The target was a bacterial methyltransferase type 11, possibly a single domain of the protein.

Target sequence: MGFYDDQVLPRFTNVALGKPMEPTRARVAEGLSGEVLEIGFGSGRNLPHLSPAVTRLLAVEPAAVGRRLAASRIAATPILVEFVGQDGQQLALPDASVDHVLVTWTLCTIPEVERALDETRRVLRPGGTLRFVEHGRSTNARVAQWQDRLTPIWGKLFGGCHLNRPVDKLIENAGLTLDTVRTYRMGRPEMFAFAYEGSASKQD

Starting nanobody (VHH) sequence, numbered sequentially along the chain: QVQLVESGGGLVQAGGSLRLSCAASGFTDDGLNMYWYRQAPGKEREWVAAIIEELRTTEYADSVKGRFTISRDNAKNTVYLQMNSLKPEDTAVYYCYVDDWIEYWGQGTQVTVSA

Backbone model:
Amino acid sequence: MGFYDDQVLPRFTNVALGKPMEPTRARVAEGLSGEVLEIGFGSGRNLPHLSPAVTRLLAVEPAAVGRRLAASRIAATPILVEFVGQDGQQLALPDASVDHVLVTWTLCTIPEVERALDETRRVLRPGGTLRFVEHGRSTNARVAQWQDRLTPIWGKLFGGCHLNRPVDKLIENAGLTLDTVRTYRMGRPEMFAFAYEGSASKQD
Amino acid sequence: QVQLVESGGGLVQAGGSLRLSCAASGFTDDGLNMYWYRQAPGKEREWVAAIIEELRTTEYADSVKGRFTISRDNAKNTVYLQMNSLKPEDTAVYYCYVDDWIEYWGQGTQVTVSA
Repeated sequence: MGFYDDQVLPRFTNVALGKPMEPTRARVAEGLSGEVLEIGFGSGRNLPHLSPAVTRLLAVEPAAVGRRLAASRIAATPILVEFVGQDGQQLALPDASVDHVLVTWTLCTIPEVERALDETRRVLRPGGTLRFVEHGRSTNARVAQWQDRLTPIWGKLFGGCHLNRPVDKLIENAGLTLDTVRTYRMGRPEMFAFAYEGSASKQD
Repeated sequence: QVQLVESGGGLVQAGGSLRLSCAASGFTDDGLNMYWYRQAPGKEREWVAAIIEELRTTEYADSVKGRFTISRDNAKNTVYLQMNSLKPEDTAVYYCYVDDWIEYWGQGTQVTVSA
């Protein structure tokens, strides 16, 4: 990763995905307990929303600047935070070792997203859940066509983020059961701000 | 000119209630999310409550659920925060906040809850 990806982009995303997203973070973090894996820890903005019932947060974050930006939040939480790697496509965790996986605005930037979702399913315990809010493909066909055209340029500027991923289908194809899913526009214009939010589970 | 003006702060005893108002003007879009934040001395500003228009929901931080209620008067472009069962821990400057391409903050209104 070059200077932009290591220094500039993590600071920009920390601000851009900050204050307006706090209600959304509270919603997707609600009810989590036990051992939680967070893929795309970023600057740790989900930490304040995790219940004391979460005993341990295992964090995957590729950018060192993100981890440094998180230092005060890590210091303020009673939750044990452990960084376990940089790559969500290959998790250094045993099969069936976590109760929940939490991802927020991360799957769009993972090059081989199917591999990351396969790894998510692998490390979840039976009955464990994936909680997500992700940028993805609009249900409006014209907006989706624009997302297809803009994704190459957008990816170059924003860490490989894809505007056009069908997040619900990707999760189902990985063998997880969608328990809830909501799609909505979280900002304007829609082509940059279409969201998939919900929960999926690993069957027993 | 975009403006957010908070009012309704004051001194109240624990267990009491206050109602904050945020008057918004200068916005061209009436479908914007509206937020309340607060900041106690020496602490980071923290989210309290929000109206999320696209989802038609109201959302609350865990520390205030069941005690605070956010609402909007569509006719007056005003957002309210009804604060009941106040605790000394609720003492802070309360800010109205909107994200419409850039961040807009009000000046803040002080709420002080005495034991």

All structures and outcomes described here were predicted by computation, and none was checked by experiment.

The first mutant changed L to E at position 32 (CDR1) and Y to K at position 97 (CDR3) of the binder, and the predicted effect on binding was unfavorable. Both mutations replaced a large, uncharged side chain with a charged one. Neither the mutant nor the starting design could be placed reliably on the target, so contacts could not explain the decline. The starting design remained the best design so far.

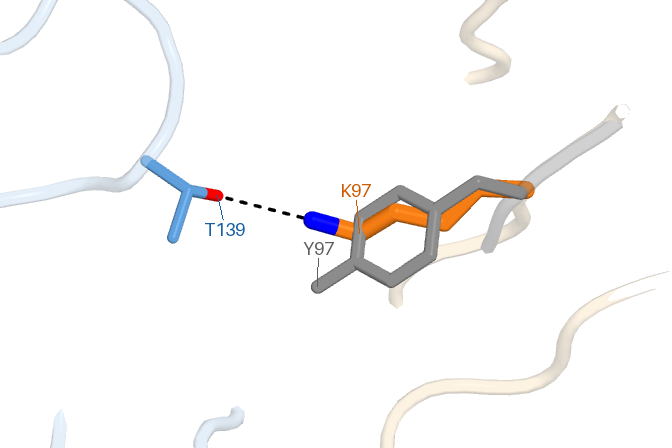
Y to K at position 97 near target T139, with the old binder overlaid on the new pose and the old side chain in gray, the new one in orange and the target in blue. Dashes in these pictures mark polar contacts in a single prediction; the description keeps to bonds found in a majority of the models.

Changing Y to L at position 35 (CDR1) and W to L at position 101 (CDR3) was predicted to be about neutral for binding. Binder L35 rested against target P23, a reasonable pairing of nonpolar groups, while binder L101 only grazed target R188. The starting design offered no dependable contacts for comparison, and the mutations were not kept.

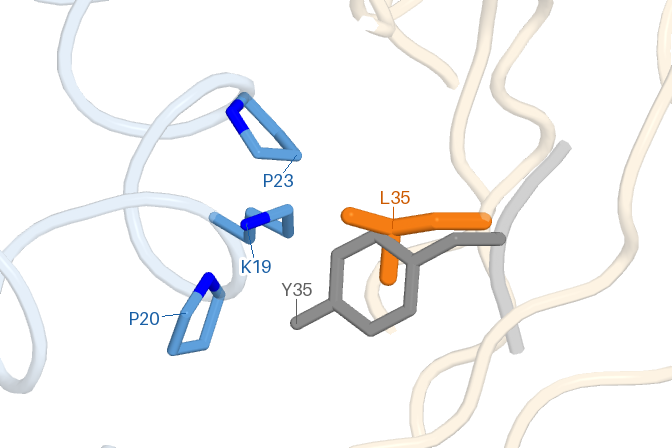
Y to L at position 35, with target K19, P20 and P23.

With D to N at position 29 (CDR1), A to L at position 50 and L to N at position 55 (both CDR2), the binder's modelled hold on the target loosened. The mutations removed a negative charge, enlarged a small side chain and made a hydrophobic one polar. The binding mode stayed uncertain, leaving the cause unclear, and the starting design was retained.

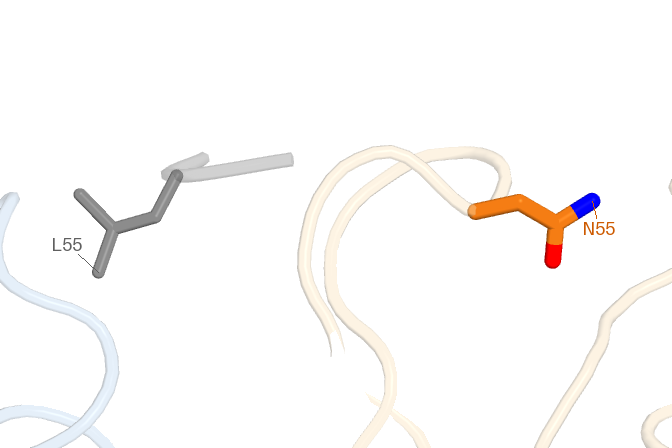
L to N at position 55, with the old binder overlaid on the new pose and no target residue close enough to draw.

When G to D at position 31 (CDR1), E to W at position 53 and E to G at position 54 (both CDR2) were introduced, predicted binding was greatly improved. A well-defined pose emerged where there had been none. Binder D31 formed salt bridges with target R185 and R188 and a backbone hydrogen bond to R185. Binder W53 lay against R185, and G54 lightly brushed target Y184 and R185.

An arginine-rich surface can accept both a carboxylate, which pairs with its charge, and an aromatic ring, which covers its flat guanidinium group or aliphatic stem. The mutant lost negative charge overall, suggesting that the placement of an acid mattered more than net charge. The contributions could not be separated, and all three mutations were carried forward.

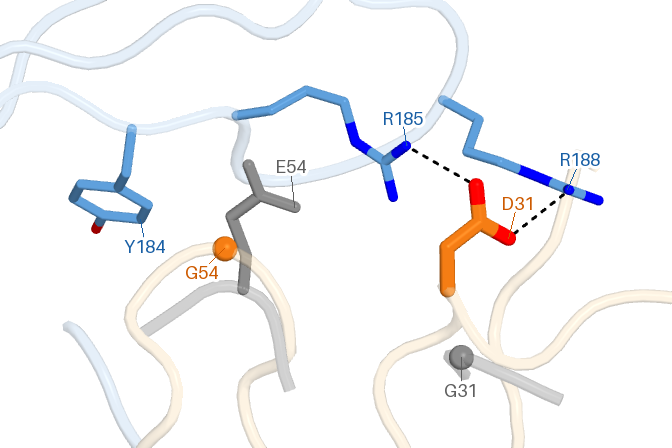
G to D at position 31 and E to G at position 54, with target Y184, R185 and R188.

A mutant with D to F at position 99 and W to F at position 101, both in CDR3, was predicted to outperform the best design so far. The partners were unchanged: position 99 lay against target P20 and position 101 against target P189. Proline presents a nonpolar ring that plausibly suited phenylalanine better than a charged aspartate, although the smaller aromatic at 101 may also have helped. Both mutations were kept.

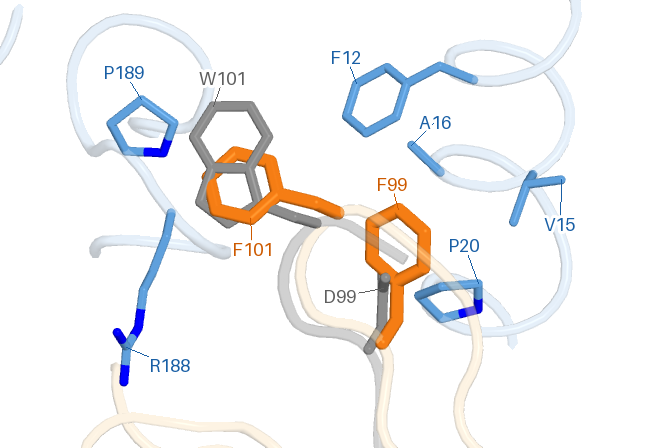
W to F at position 101 and D to F at position 99, with target residues including A16, P20 and P189.

For G to W at position 54 and L to Y at position 55, both in CDR2, the computed effect on binding was strongly unfavorable. Binder G54 had sat at the edge of target Y184 and R185, and L55 had packed against target R182 and Y184. The mutant had no reliable pose. Adjacent bulky rings may have crowded this target strand, or the loop may have needed the backbone freedom of glycine. The mutations were discarded.

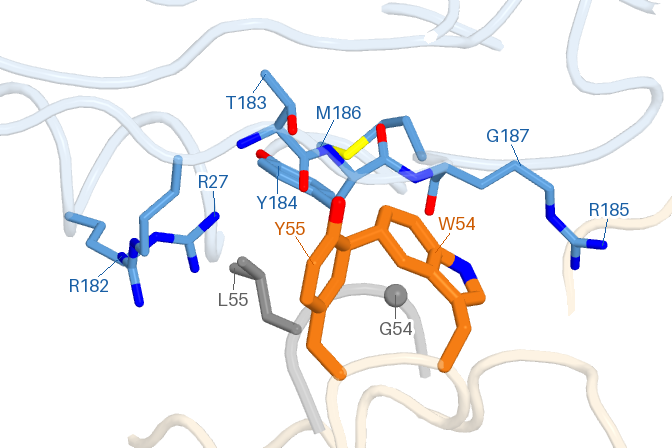
L to Y at position 55 and G to W at position 54, overlaid on the earlier pose, with target residues including R182, Y184 and R185.

Changing D to Y at position 31 (CDR1), D to N at position 100 and F to N at position 101 (both CDR3) was highly unfavorable for predicted binding. The mutant lacked the D31 carboxylate that had paired with target R185 and R188, the D100 carboxylate near R188, and the F101 ring that had covered target P189. It could no longer be placed with confidence. Lost charge pairing and lost packing were both plausible causes, and none of the mutations was kept.

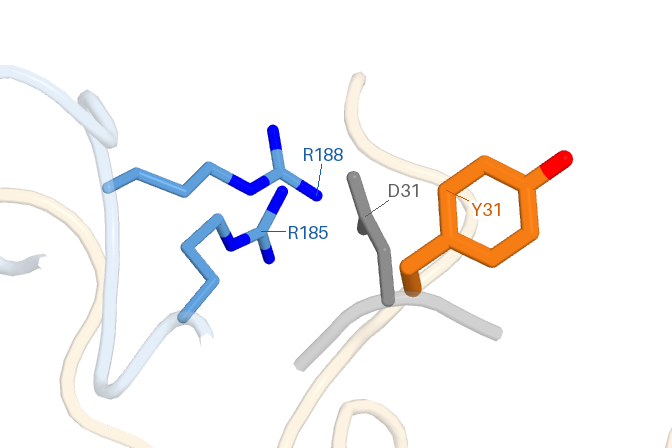
D to Y at position 31, overlaid on the earlier pose, with target R185 and R188.

With D to N at position 31 (CDR1), L to G at position 55 (CDR2) and Y to I at position 97 (CDR3), the predicted hold on the target loosened sharply. Asparagine resembles aspartate in shape but cannot form salt bridges with target R185 and R188. Glycine removed the side chain that had met target R182 and Y184, and isoleucine replaced a ring that had lain on target K19 and P20. The defined pose was lost, no single mutation could be blamed, and the mutant was set aside.

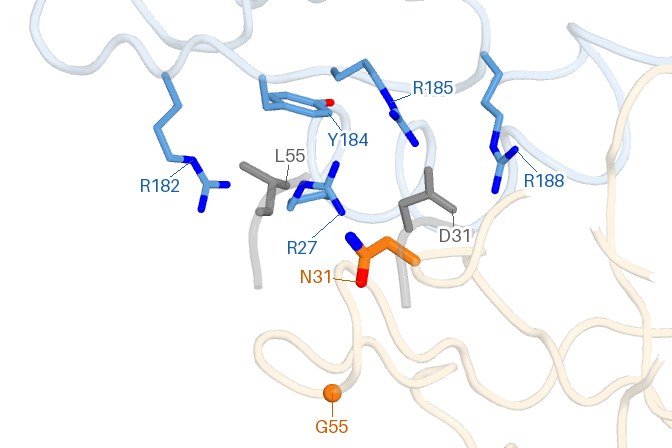
D to N at position 31 and L to G at position 55, overlaid on the earlier pose, with target residues including R182, Y184, R185 and R188.

When T to S at position 58 (CDR2) was introduced, predicted binding was improved. Neither side chain touched the target consistently, but the neighboring binder residue E59 gained packing against target R27. Removing the threonine methyl group may have let this segment settle differently, which would make the benefit indirect. The mutant became the best design so far.

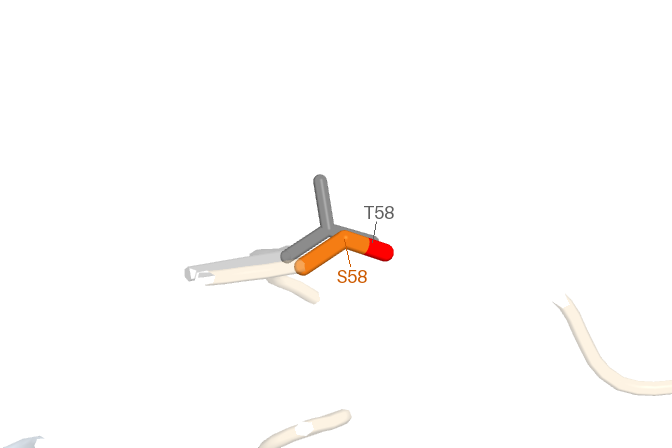
T to S at position 58, with no target residue close enough to draw.

A mutant with D to Y at position 29 (CDR1) and F to A at position 99 (CDR3) was predicted to perform far below the best design so far. Binder D29 had formed a salt bridge with target R188, whereas Y29 made no lasting contact. F99 had by then spanned target A16 and P20, but alanine reached only P20. Either the lost ion pair or the reduced nonpolar coverage could have contributed, and the mutations were dropped.

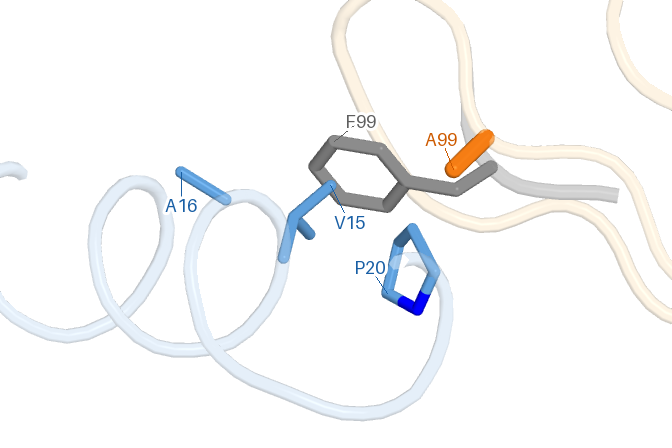
F to A at position 99, with target V15, A16 and P20.

For T to S at position 57 (CDR2), the predicted effect on binding was essentially neutral. Neither residue engaged the target steadily, consistent with a conservative exchange outside the contact surface. The substitution that had helped at position 58 thus brought no clear gain next door, and T57 was retained.

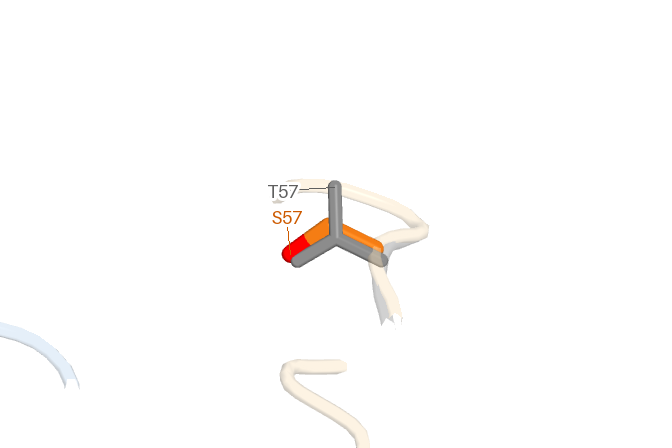
T to S at position 57, with no target residue close enough to draw.

Changing D to E at position 29 (CDR1), Y to N at position 97 and F to Y at position 99 (both CDR3) was predicted to be very unfavorable for binding. The mutations lengthened the acid that had paired with target R188, removed the ring lying on target K19 and P20, and added a hydroxyl to the ring facing target A16 and P20. No dependable pose remained. Position 97 underwent the most drastic change, but the two conservative mutations could not be cleared, and all were rejected.

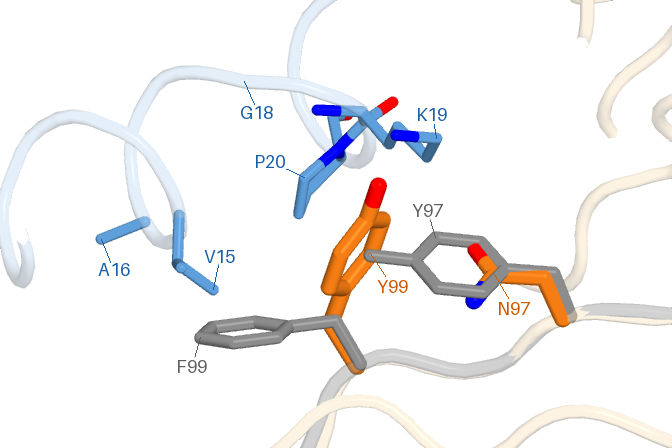
F to Y at position 99 and Y to N at position 97, overlaid on the earlier pose, with target residues including A16, K19 and P20.

With F to V at position 99 (CDR3) alone, the binder's computed hold on the target loosened. Valine, like alanine before it, kept contact with target P20 but not with A16. This suggested that hydrophobicity alone was insufficient and that the side chain needed enough reach to cover both residues of the target helix. F99 was retained.

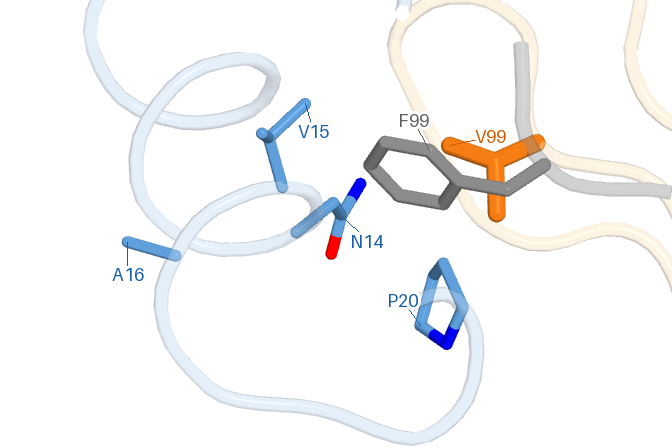
F to V at position 99, with target N14, V15, A16 and P20.

When L to T at position 55 (CDR2) and D to S at position 100 (CDR3) were introduced, predicted binding was greatly weakened. Binder T55 still met target R182 and Y184, but S100 lost the salt bridge that D100 had by then formed with target R188. Binder D31 also lost its backbone hydrogen bond to target R185, and L32 its packing on R188, while E59 gained contact with target P23. The pattern suggested disruption around the arginines, although the smaller residue at 55 could have shared responsibility. Neither mutation was kept.

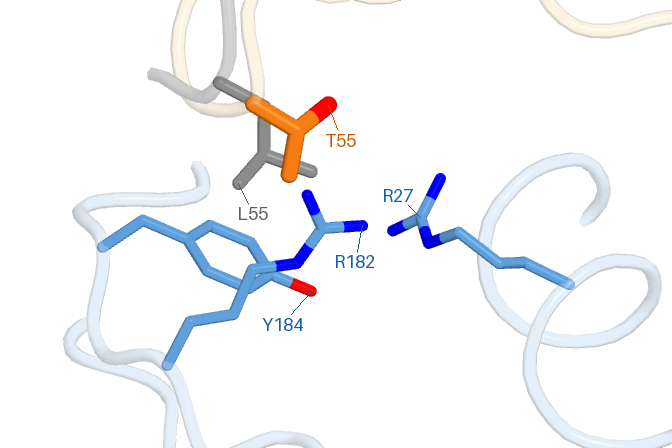
L to T at position 55, with target R27, R182 and Y184.

The mutant with N to D at position 33 (CDR1) was predicted to fall far short of the best design so far. Binder N33 had hydrogen-bonded to the backbone of target M186, whereas D33 made only marginal contact with it. The asparagine amide can donate a hydrogen bond to a backbone carbonyl, and a carboxylate cannot, which probably explained the loss. An added acid was therefore no automatic benefit on this arginine-rich segment, and N33 was retained.

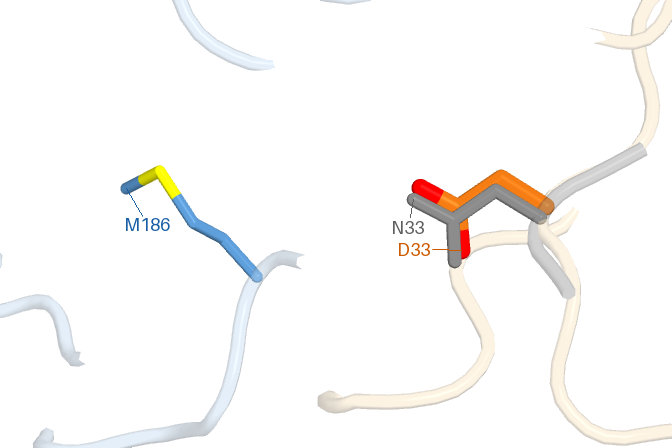
N to D at position 33, with target M186.

For D to L at position 31 (CDR1), the predicted effect on binding was unfavorable. Leucine only grazed target R185, giving up the aspartate's salt bridges with R185 and R188 and its hydrogen bond and packing with R185. Binder L32 also lost contact with R188. Other binder residues may have partly compensated: T28 hydrogen-bonded to R188, D29 paired with R185, and E59 touched target P23. This single mutation supported a specific role for D31, which was retained.

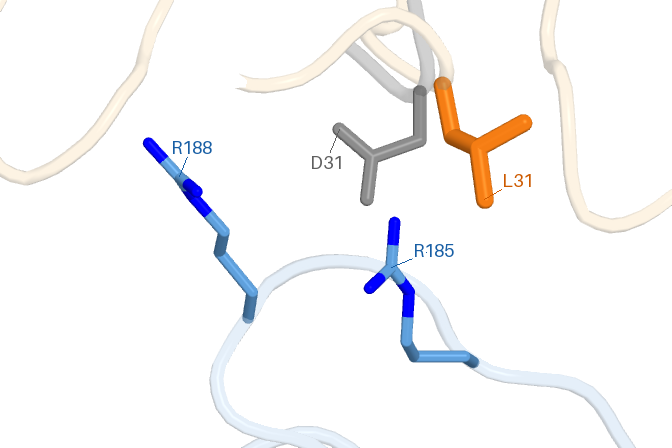
D to L at position 31, with target R185 and R188.

The best design overall carried G to D at position 31, E to W at 53, E to G at 54, T to S at 58, D to F at 99 and W to F at 101. It was predicted to bind far better than the starting design, with a confidently modelled interface.

Final sequence: QVQLVESGGGLVQAGGSLRLSCAASGFTDDDLNMYWYRQAPGKEREWVAAIIWGLRTSEYADSVKGRFTISRDNAKNTVYLQMNSLKPEDTAVYYCYVFDFIEYWGQGTQVTVSA

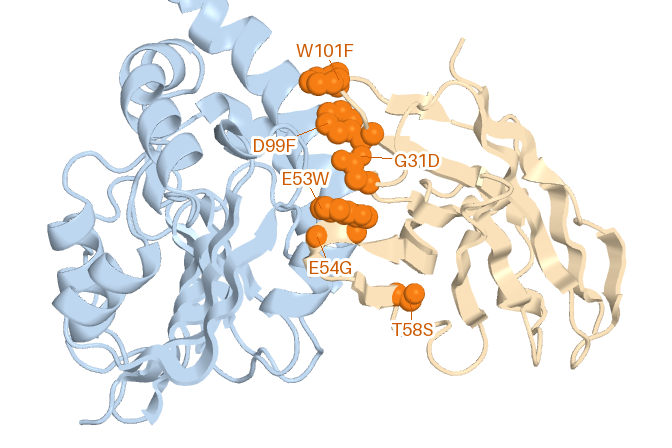
The whole final complex, with the target in pale blue, the binder in pale orange and the side chains that differ from the start as orange spheres.

Against this target, the predictions favored a binder that engaged two neighboring surfaces. On the strand and loop from target R182 to R188, they favored aspartates at binder positions 29, 31 and 100 to pair with R188 and, from position 31, with R185. They also favored a neutral amide at 33 for the backbone of M186. Binder L32, W53 and L55 supplied packing along this segment, with a compact glycine at 54.

On the helical surface from target V15 to R27, the predictions favored aromatic coverage, with binder F99 on A16 and P20 and Y97 on K19 and P20. Binder Y35 and Y37 hydrogen-bonded to the target backbone, W47, A50 and I52 gathered around target P23, and E59 formed a salt bridge with target R27, perhaps aided by serine at 58.

The clearest changes to avoid, each tested alone, were an acid at 33, a leucine in place of the acid at 31 and a smaller hydrophobic residue at 99. Combined mutations also argued, less specifically, against removing the acids at 29 and 100, losing the ring at 97, or placing bulky aromatics at both 54 and 55.